User: What is the target?

Advisor: It is a protein adenylyltransferase, possibly just one domain of it.

User: Here is the target sequence: MTKDEVIEVLRNELPYLKFNYGVKKIAIFGSLARGTEREESDIDLLIEFEKPIGLKFIDFADYIEKLLDRKIDILTPEGVKAIRIKQVAEDIREGMVYV

And the starting minibinder, 77 residues long: GLSLAQKKIKKIIQDYAADFSKNLDLSEKQVRFLDEIEVKADNLQTDQDILDILQIFIKYFSFKQIKPLFNKYGALM

Folding the sequences together gives this model.
Amino acid sequence: MTKDEVIEVLRNELPYLKFNYGVKKIAIFGSLARGTEREESDIDLLIEFEKPIGLKFIDFADYIEKLLDRKIDILTPEGVKAIRIKQVAEDIREGMVYV
Amino acid sequence: GLSLAQKKIKKIIQDYAADFSKNLDLSEKQVRFLDEIEVKADNLQTDQDILDILQIFIKYFSFKQIKPLFNKYGALM
């Protein structure tokens, strides 16, 4: 699945994700956003939630993995700020693409 | 007192936080959040306390880092 295909799928799902899981914003980052992804690479998502997602978090992650037929990782904006190596956090913010 | 389920969840959180704190890639900020989690788990009294702890994990750690915790929690319930 290409970068543009992932963005299109997520964009089409945004109303459902906002309503059912309280998603505010989604961005892609990492190798997919840079165009350097390998076939087996995880899809890296930055997700901002409108309010705490709580126990739905695992169901949400499973839903997205099924939707994209690919393993994912998820960071929040606060998780990006918590990254140990500051250049990695900055690279994420500079390279991320909002859906 | 805590219910049987709450005692099991408390144990899962305590074990996970202890094992995860051995990770050499944690930021100073993430170490502080794990310390906060351990204090909250030690003083756990309600289901809301459990939800508060899980939210700290979700907010400050990646899904890959915390997936094993949530899988164990889900298996319990």

Where does it sit?

Advisor: It covers a hydrophobic patch around target Leu55, Phe57 and Ile58, the strand carrying Asp73 and Ile74, and the stretch out to Arg84. All structures and binding outcomes here are computational estimates, and none has been measured.

User: Binder Leu51 touches target Leu55, and binder Phe63 nestles among target Phe57, Ile58, Ala61 and Ile74. Assuming a Leu51Tyr, Phe63Ile mutant were built, would it beat the start?

Advisor: Probably not; it is predicted to fall far short. No reliable bound arrangement emerges, so contacts cannot tell us which mutation is responsible. The start remains the current lead.

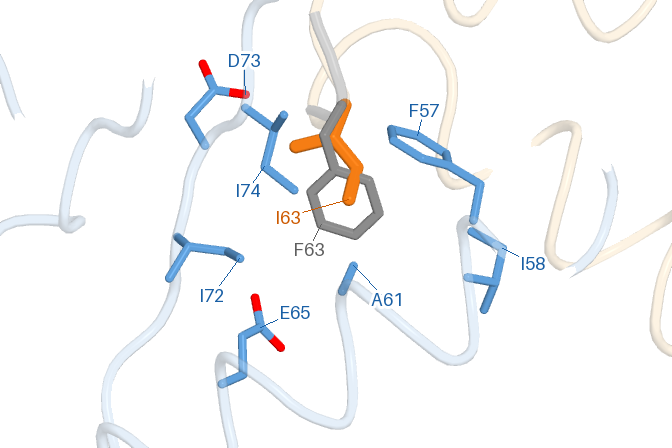
Phe63Ile near target Phe57, Ile58 and Ile74, with the old side chain gray, the new one orange and target residues blue. Throughout, dashed lines are the polar contacts of just the one model drawn; the discussion ignores those that don't recur across predictions.

User: Binder Lys59 lies against target Glu78, and its backbone hydrogen-bonds to target Thr76 and Gly79. Would Lys59Ala hurt binding?

Advisor: Yes, it's predicted to hurt. Alanine keeps the backbone bonds but loses Glu78, suggesting that the long, positive side chain is useful beside that acid.

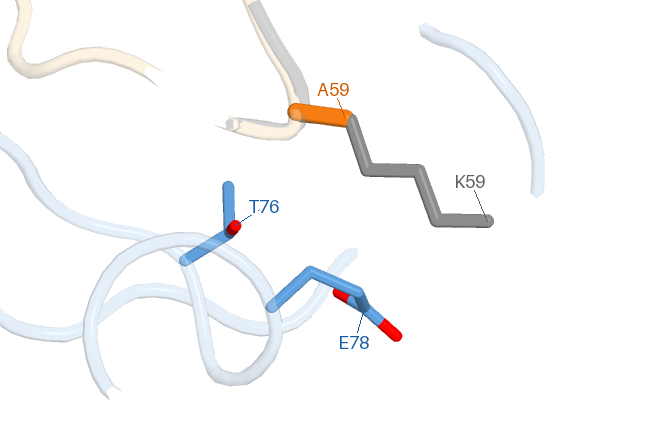
Lys59Ala beside target Thr76 and Glu78.

User: Binder Lys29 touches target Ala82, while binder Lys64 meets target Asp73 and forms a salt bridge with target Asp42. Should I expect Lys29His with Lys64Glu to boost binding?

Advisor: No, expect a large decline. His29 has no stable contact, Glu64 brings negative charge near both aspartates, and binder Ser62 loses its hydrogen bond to target Asp73. This pair alone cannot show which change matters.

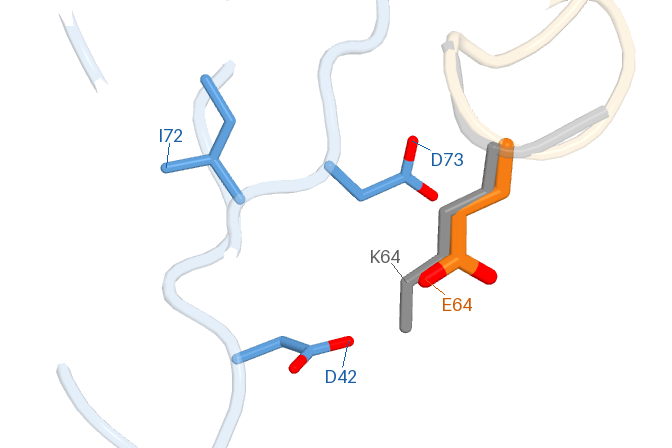
Lys64Glu beside target Asp42 and Asp73.

User: Binder Gly74 makes no lasting target contact. Comment on whether Gly74Lys favours or disfavours binding.

Advisor: It favours binding in the predictions. From helix 4, the lysine reaches target Ile58 and forms a salt bridge with target Asp62, so it probably suits both the hydrophobic patch and its acidic rim. This mutant becomes the current lead.

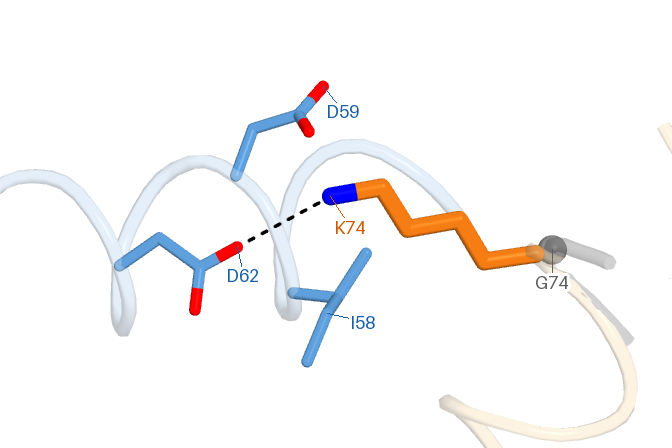
Gly74Lys with target Ile58, Asp59 and Asp62.

User: Binder Gln30 touches target Ala82; binder Ser62 hydrogen-bonds to target Asp73 and touches Leu75 there. Would a Gln30Trp, Ser62Trp mutant beat the current lead?

Advisor: Probably not; it is expected to bind far more weakly. Trp62 spreads over target Phe29 and the strand, but Trp30 loses Ala82, and binder Ser27 lets go of target Ala82 and Arg84. The added bulk may disturb the binder's seating.

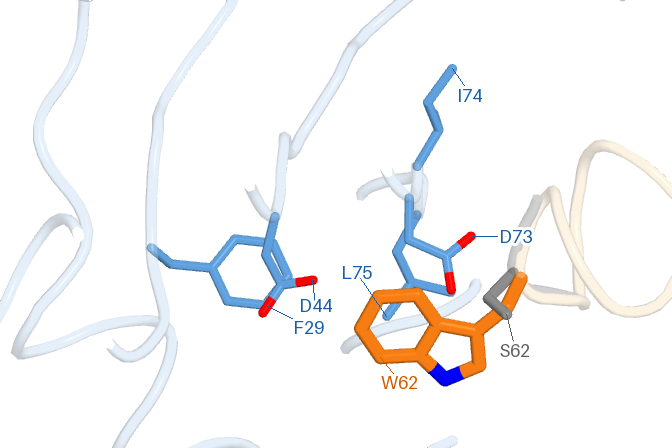
Ser62Trp among target Phe29, Asp73, Ile74 and Leu75.

User: Binder Gln55 rests on target Pro52, and binder Asn71 grazes target Ile58. Would Gln55Asp with Asn71Arg hurt?

Advisor: No, the pair is predicted to help, actually. Asp55 stays on Pro52, while Arg71 lies against Ile58 and forms a salt bridge with target Asp62. That charge pairing may contribute, though neither mutation is tested alone. Both join the current lead.

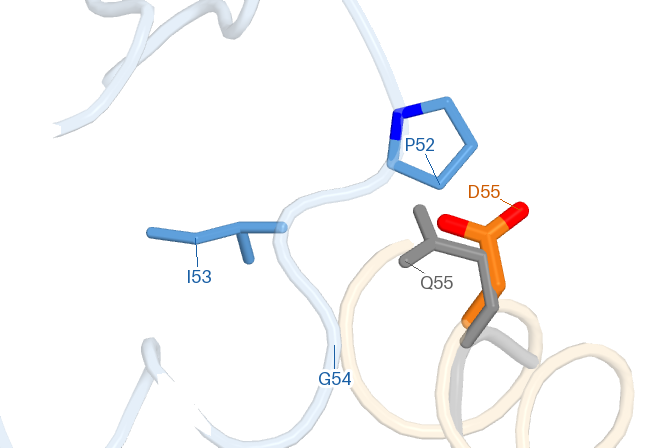
Gln55Asp beside target Pro52, Ile53 and Gly54.

User: Binder Leu26 brushes target Arg84, and binder Ser62 sits against target Leu75. Should I expect a boost from Leu26Ala with Ser62Thr?

Advisor: No, expect a decline. Ala26 has no stable contact, Thr62 only skims the strand, and binder Asp25 loses its bonds to Arg84. Either mutation could be unsettling its loop.

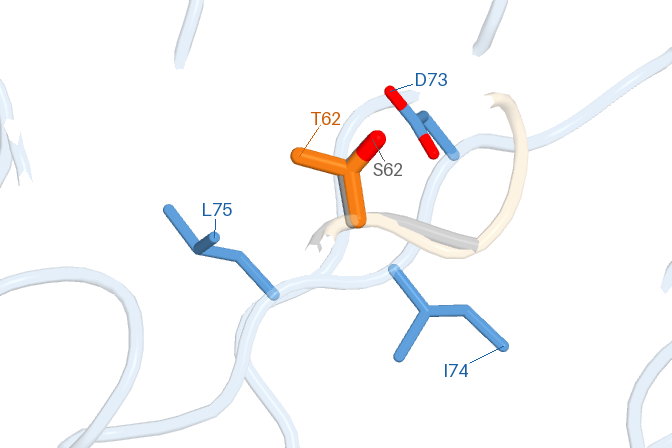
Ser62Thr beside target Asp73, Ile74 and Leu75.

User: Binder Phe61 lightly contacts target Ile74 and Leu75, as binder Lys67 does target Ile58 and Glu65. Does Phe61Glu with Lys67Asn favour or disfavour binding?

Advisor: It strongly disfavours predicted binding, and the binder cannot be placed with confidence. Trading an aromatic ring for a charge might destabilize the loop, but there are no dependable contacts to confirm that.

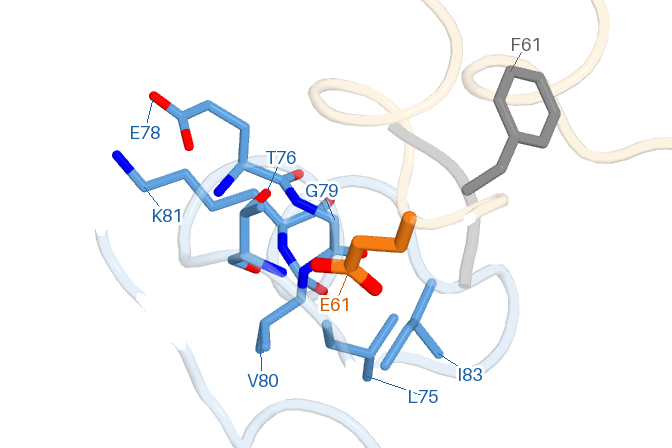
Phe61Glu, laid onto the earlier design's pose, near target Leu75, Thr76 and Gly79.

User: Binder Ile58 touches target Phe57, and binder Arg71 engages target Ile58 and Asp62. If built, would an Ile58Phe, Arg71Val mutant beat the current lead?

Advisor: Probably not; it is predicted to fall far behind. Phe58 reaches target Phe49, Ile53 and Thr76 as well as Phe57, while Val71 loses the arginine's contacts. The ring may fit poorly despite touching more, though the two effects are entangled.

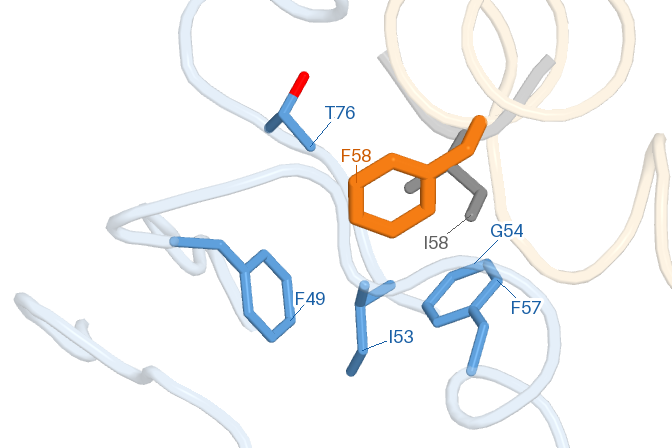
Ile58Phe among target Phe49, Ile53, Phe57 and Thr76.

User: Binder Lys74 now touches target Ile58 and pairs with target Asp59, and binder Ile58 still meets target Phe57. Would Ile58Pro with Lys74Tyr hurt?

Advisor: Yes, it's predicted to hurt badly. Tyr74 keeps the packing but trades the salt bridge for hydrogen bonds to target Asp59 and Leu55's backbone. Pro58 retains Phe57, yet proline may distort helix 3. Either could be costly.

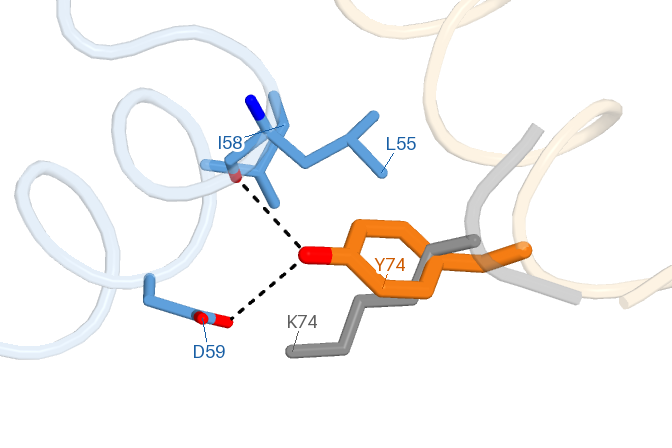
Lys74Tyr beside target Leu55, Ile58 and Asp59.

User: Binder Leu24 has no regular target partner, and binder Lys64 pairs with target Asp42. Should I expect Leu24Lys with Lys64Glu to boost binding?

Advisor: No, expect no real change. Lys24 finds no partner, Glu64 again faces target Asp42 and Asp73, and binder Asp25 loses its salt bridge. Repulsion here seems tolerable, so it may not explain the earlier decline alongside Lys29His.

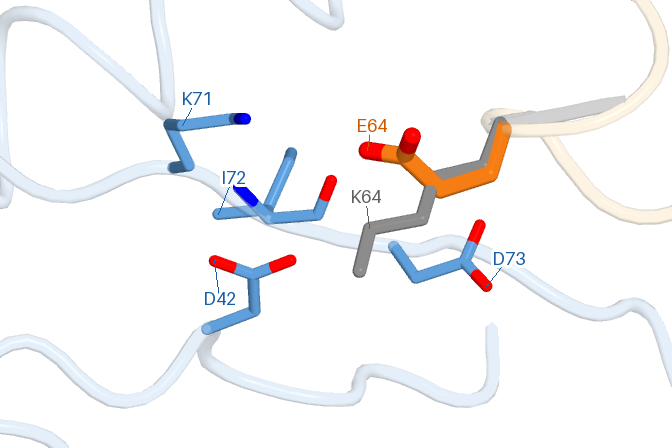
Lys64Glu near target Asp42, Lys71 and Asp73.

User: Binder Asp25 holds target Arg84 through a salt bridge and a backbone hydrogen bond. Comment on whether Asp25Glu favours or disfavours binding.

Advisor: It does neither, as modelled. Glu25 only grazes Arg84, suggesting that those bonds contribute little, as is common for exposed charge pairs.

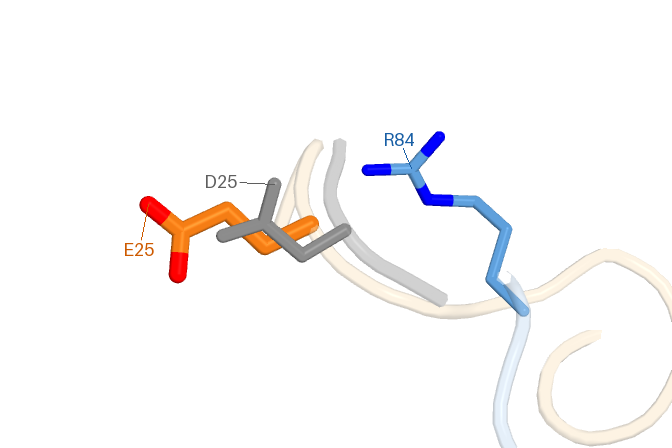
Asp25Glu beside target Arg84.

User: Binder Asp19 is outside the interface, while binder Phe63 sits between target Phe57 and Ile74. Would an Asp19Ser, Phe63Leu mutant beat the current lead?

Advisor: Probably not; they are predicted to be even. Ser19 stays clear. Leu63 loses target Ile58, gains target Ile72 and keeps its backbone bonds to the strand, so leucine appears to fill this hydrophobic space adequately.

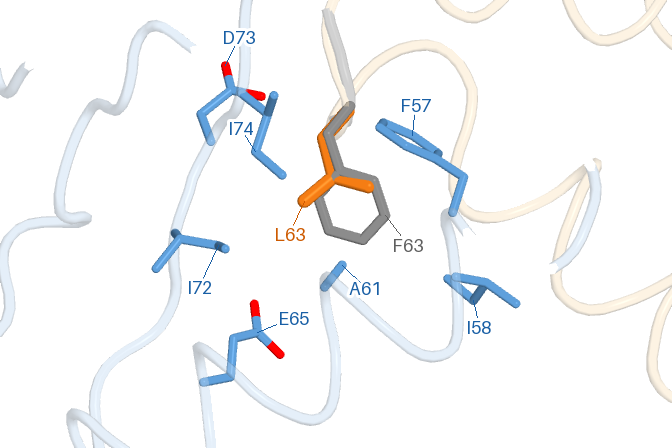
Phe63Leu among target Phe57, Ala61, Ile72 and Ile74.

User: Binder Phe70 covers target Leu55, Phe57 and Ile58, and binder Arg71 pairs with target Asp62. Would Phe70Thr with Arg71His hurt?

Advisor: No, the predictions show no real effect. Thr70 keeps only Ile58, and His71 disengages. New contacts from binder helix 3 to target Gly54 and Leu55 may compensate, and the arginine's salt bridge looks dispensable here.

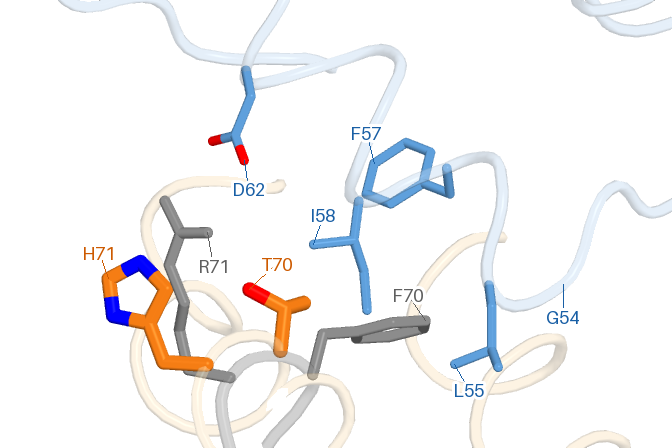
Phe70Thr and Arg71His near target Leu55, Phe57, Ile58 and Asp62.

User: Binder Lys64 still contacts target Asp42 and Asp73. Should I expect a boost from Lys64Leu?

Advisor: No, expect about the same binding. Leucine gives up Asp42 but still touches Asp73 and bonds to it through the backbone. As with glutamate, the positive charge seems unnecessary.

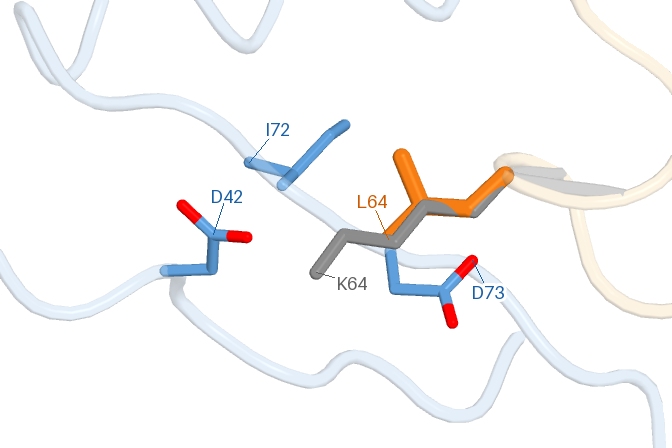
Lys64Leu beside target Asp42, Ile72 and Asp73.

User: Binder Tyr73 leans on target Leu55. Does Tyr73Val favour or disfavour binding?

Advisor: It favours predicted binding. Valine keeps Leu55, binder Asp55 gains hydrogen bonds to the backbone of target Ile53 and Gly54, and binder Phe63 reaches target Ile72. The smaller side chain may let the binder settle more snugly. This becomes the current lead.

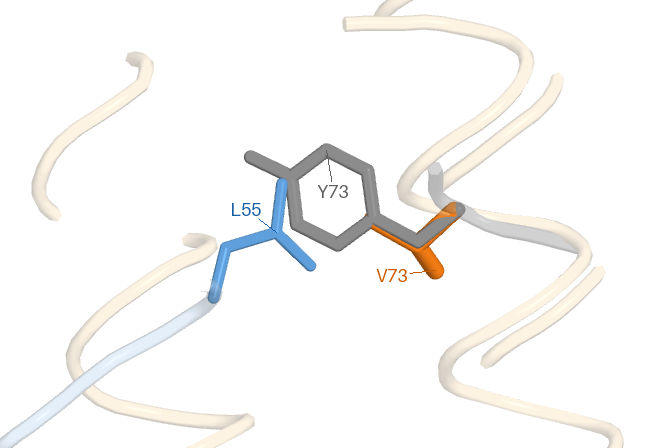
Tyr73Val beside target Leu55.

User: Binder Ile58 remains against target Phe57. Assuming Ile58His were built, would it beat the current lead?

Advisor: Probably not; it is expected to fall short. Histidine touches target Phe49 and Phe57, but the contacts just gained by binder Asp55 and Phe63 disappear. As with phenylalanine, a ring may fit this spot less well than isoleucine.

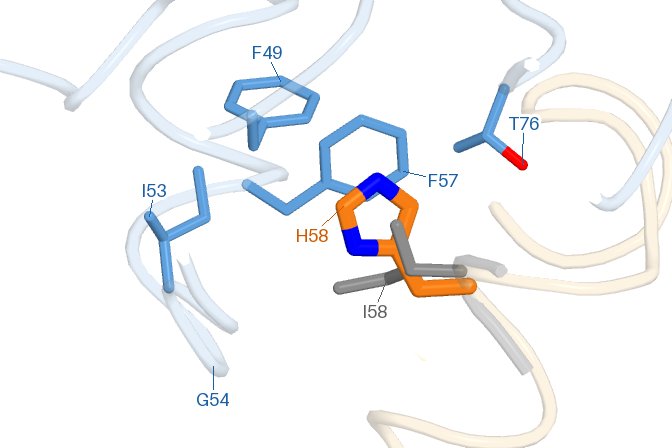
Ile58His near target Phe49, Ile53 and Phe57.

User: Binder Glu38, in helix 2, makes no consistent target contact. Would Glu38Asp hurt?

Advisor: No, no real effect is expected. Aspartate keeps the charge and likewise stays out of the interface.

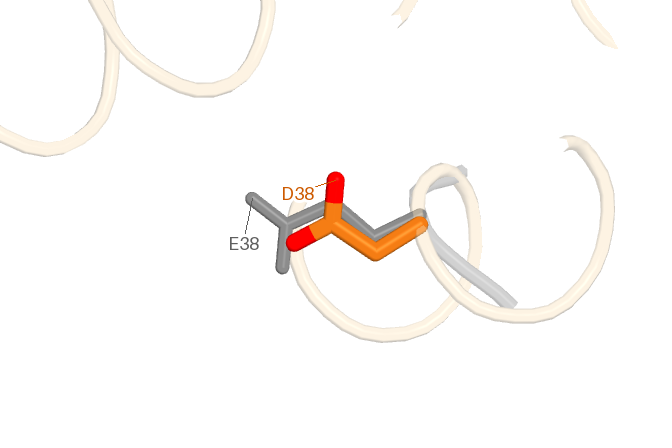
Glu38Asp, with no target residue close enough to draw.

User: Binder Tyr16 and Phe33, in helices 1 and 2, also lack stable target contacts. Should I expect Tyr16Thr with Phe33Ala to boost binding?

Advisor: Yes, a boost is predicted, and both are kept. Neither new residue engages the target. Binder Lys29 gains target Lys81, while binder Tyr60 and Lys67 lose contacts with target Glu78 and Glu65, respectively. These shifts don't clearly explain the gain.

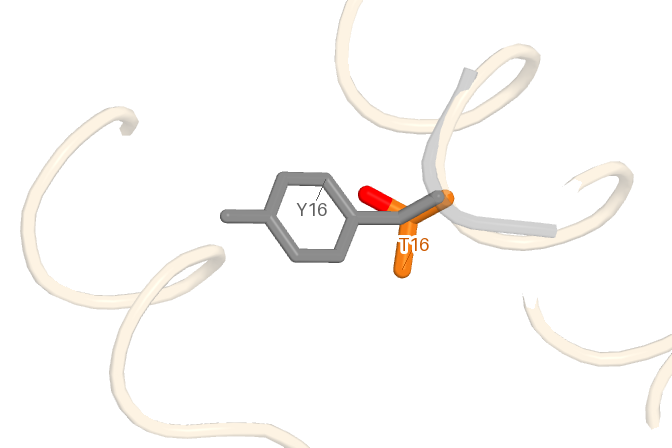
Tyr16Thr, with no target residue near enough to show.

User: Which design is best overall?

Advisor: The one carrying Tyr16Thr, Phe33Ala, Gln55Asp, Asn71Arg, Tyr73Val and Gly74Lys, which is predicted to bind far better than the start. Its sequence is: GLSLAQKKIKKIIQDTAADFSKNLDLSEKQVRALDEIEVKADNLQTDQDILDILDIFIKYFSFKQIKPLFRKVKALM

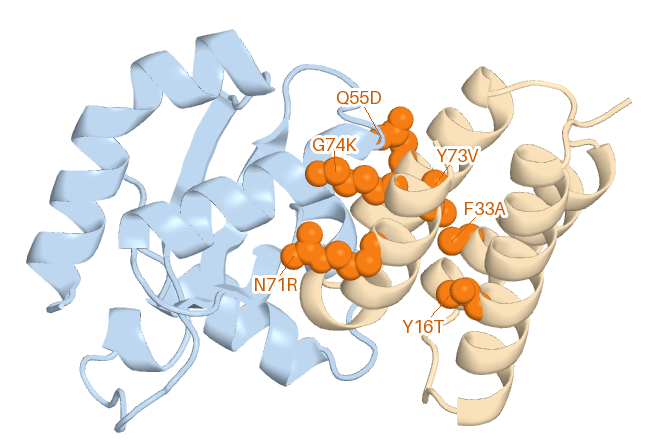
The final complex, with the target pale blue, the binder pale orange and side chains that differ from the start as orange spheres.

User: What does this target want from a binder?

Advisor: The predictions favour hydrophobic cover over target Leu55, Phe57 and Ile58. On the binder, that means isoleucine at 58, phenylalanine or leucine at 63 and a compact valine at 73, with Phe70 apparently more replaceable. Backbone hydrogen bonds from binder positions 59, 63 and 64 hold the target's strand and the stretch after it.

They also favour lysines at binder 59 and 74, beside target Glu78 and the acidic rim of Asp59 and Asp62. Binder Asp55 and Arg71 help as a pair, whereas the salt bridges from binder 25 and 64 seem optional.

They disfavour shortening binder Lys59 to alanine and placing histidine at 58. With less certainty, because these mutations come in pairs, they also argue against phenylalanine or proline at binder 58, an acid at 61, and enlarging the small serine at 62.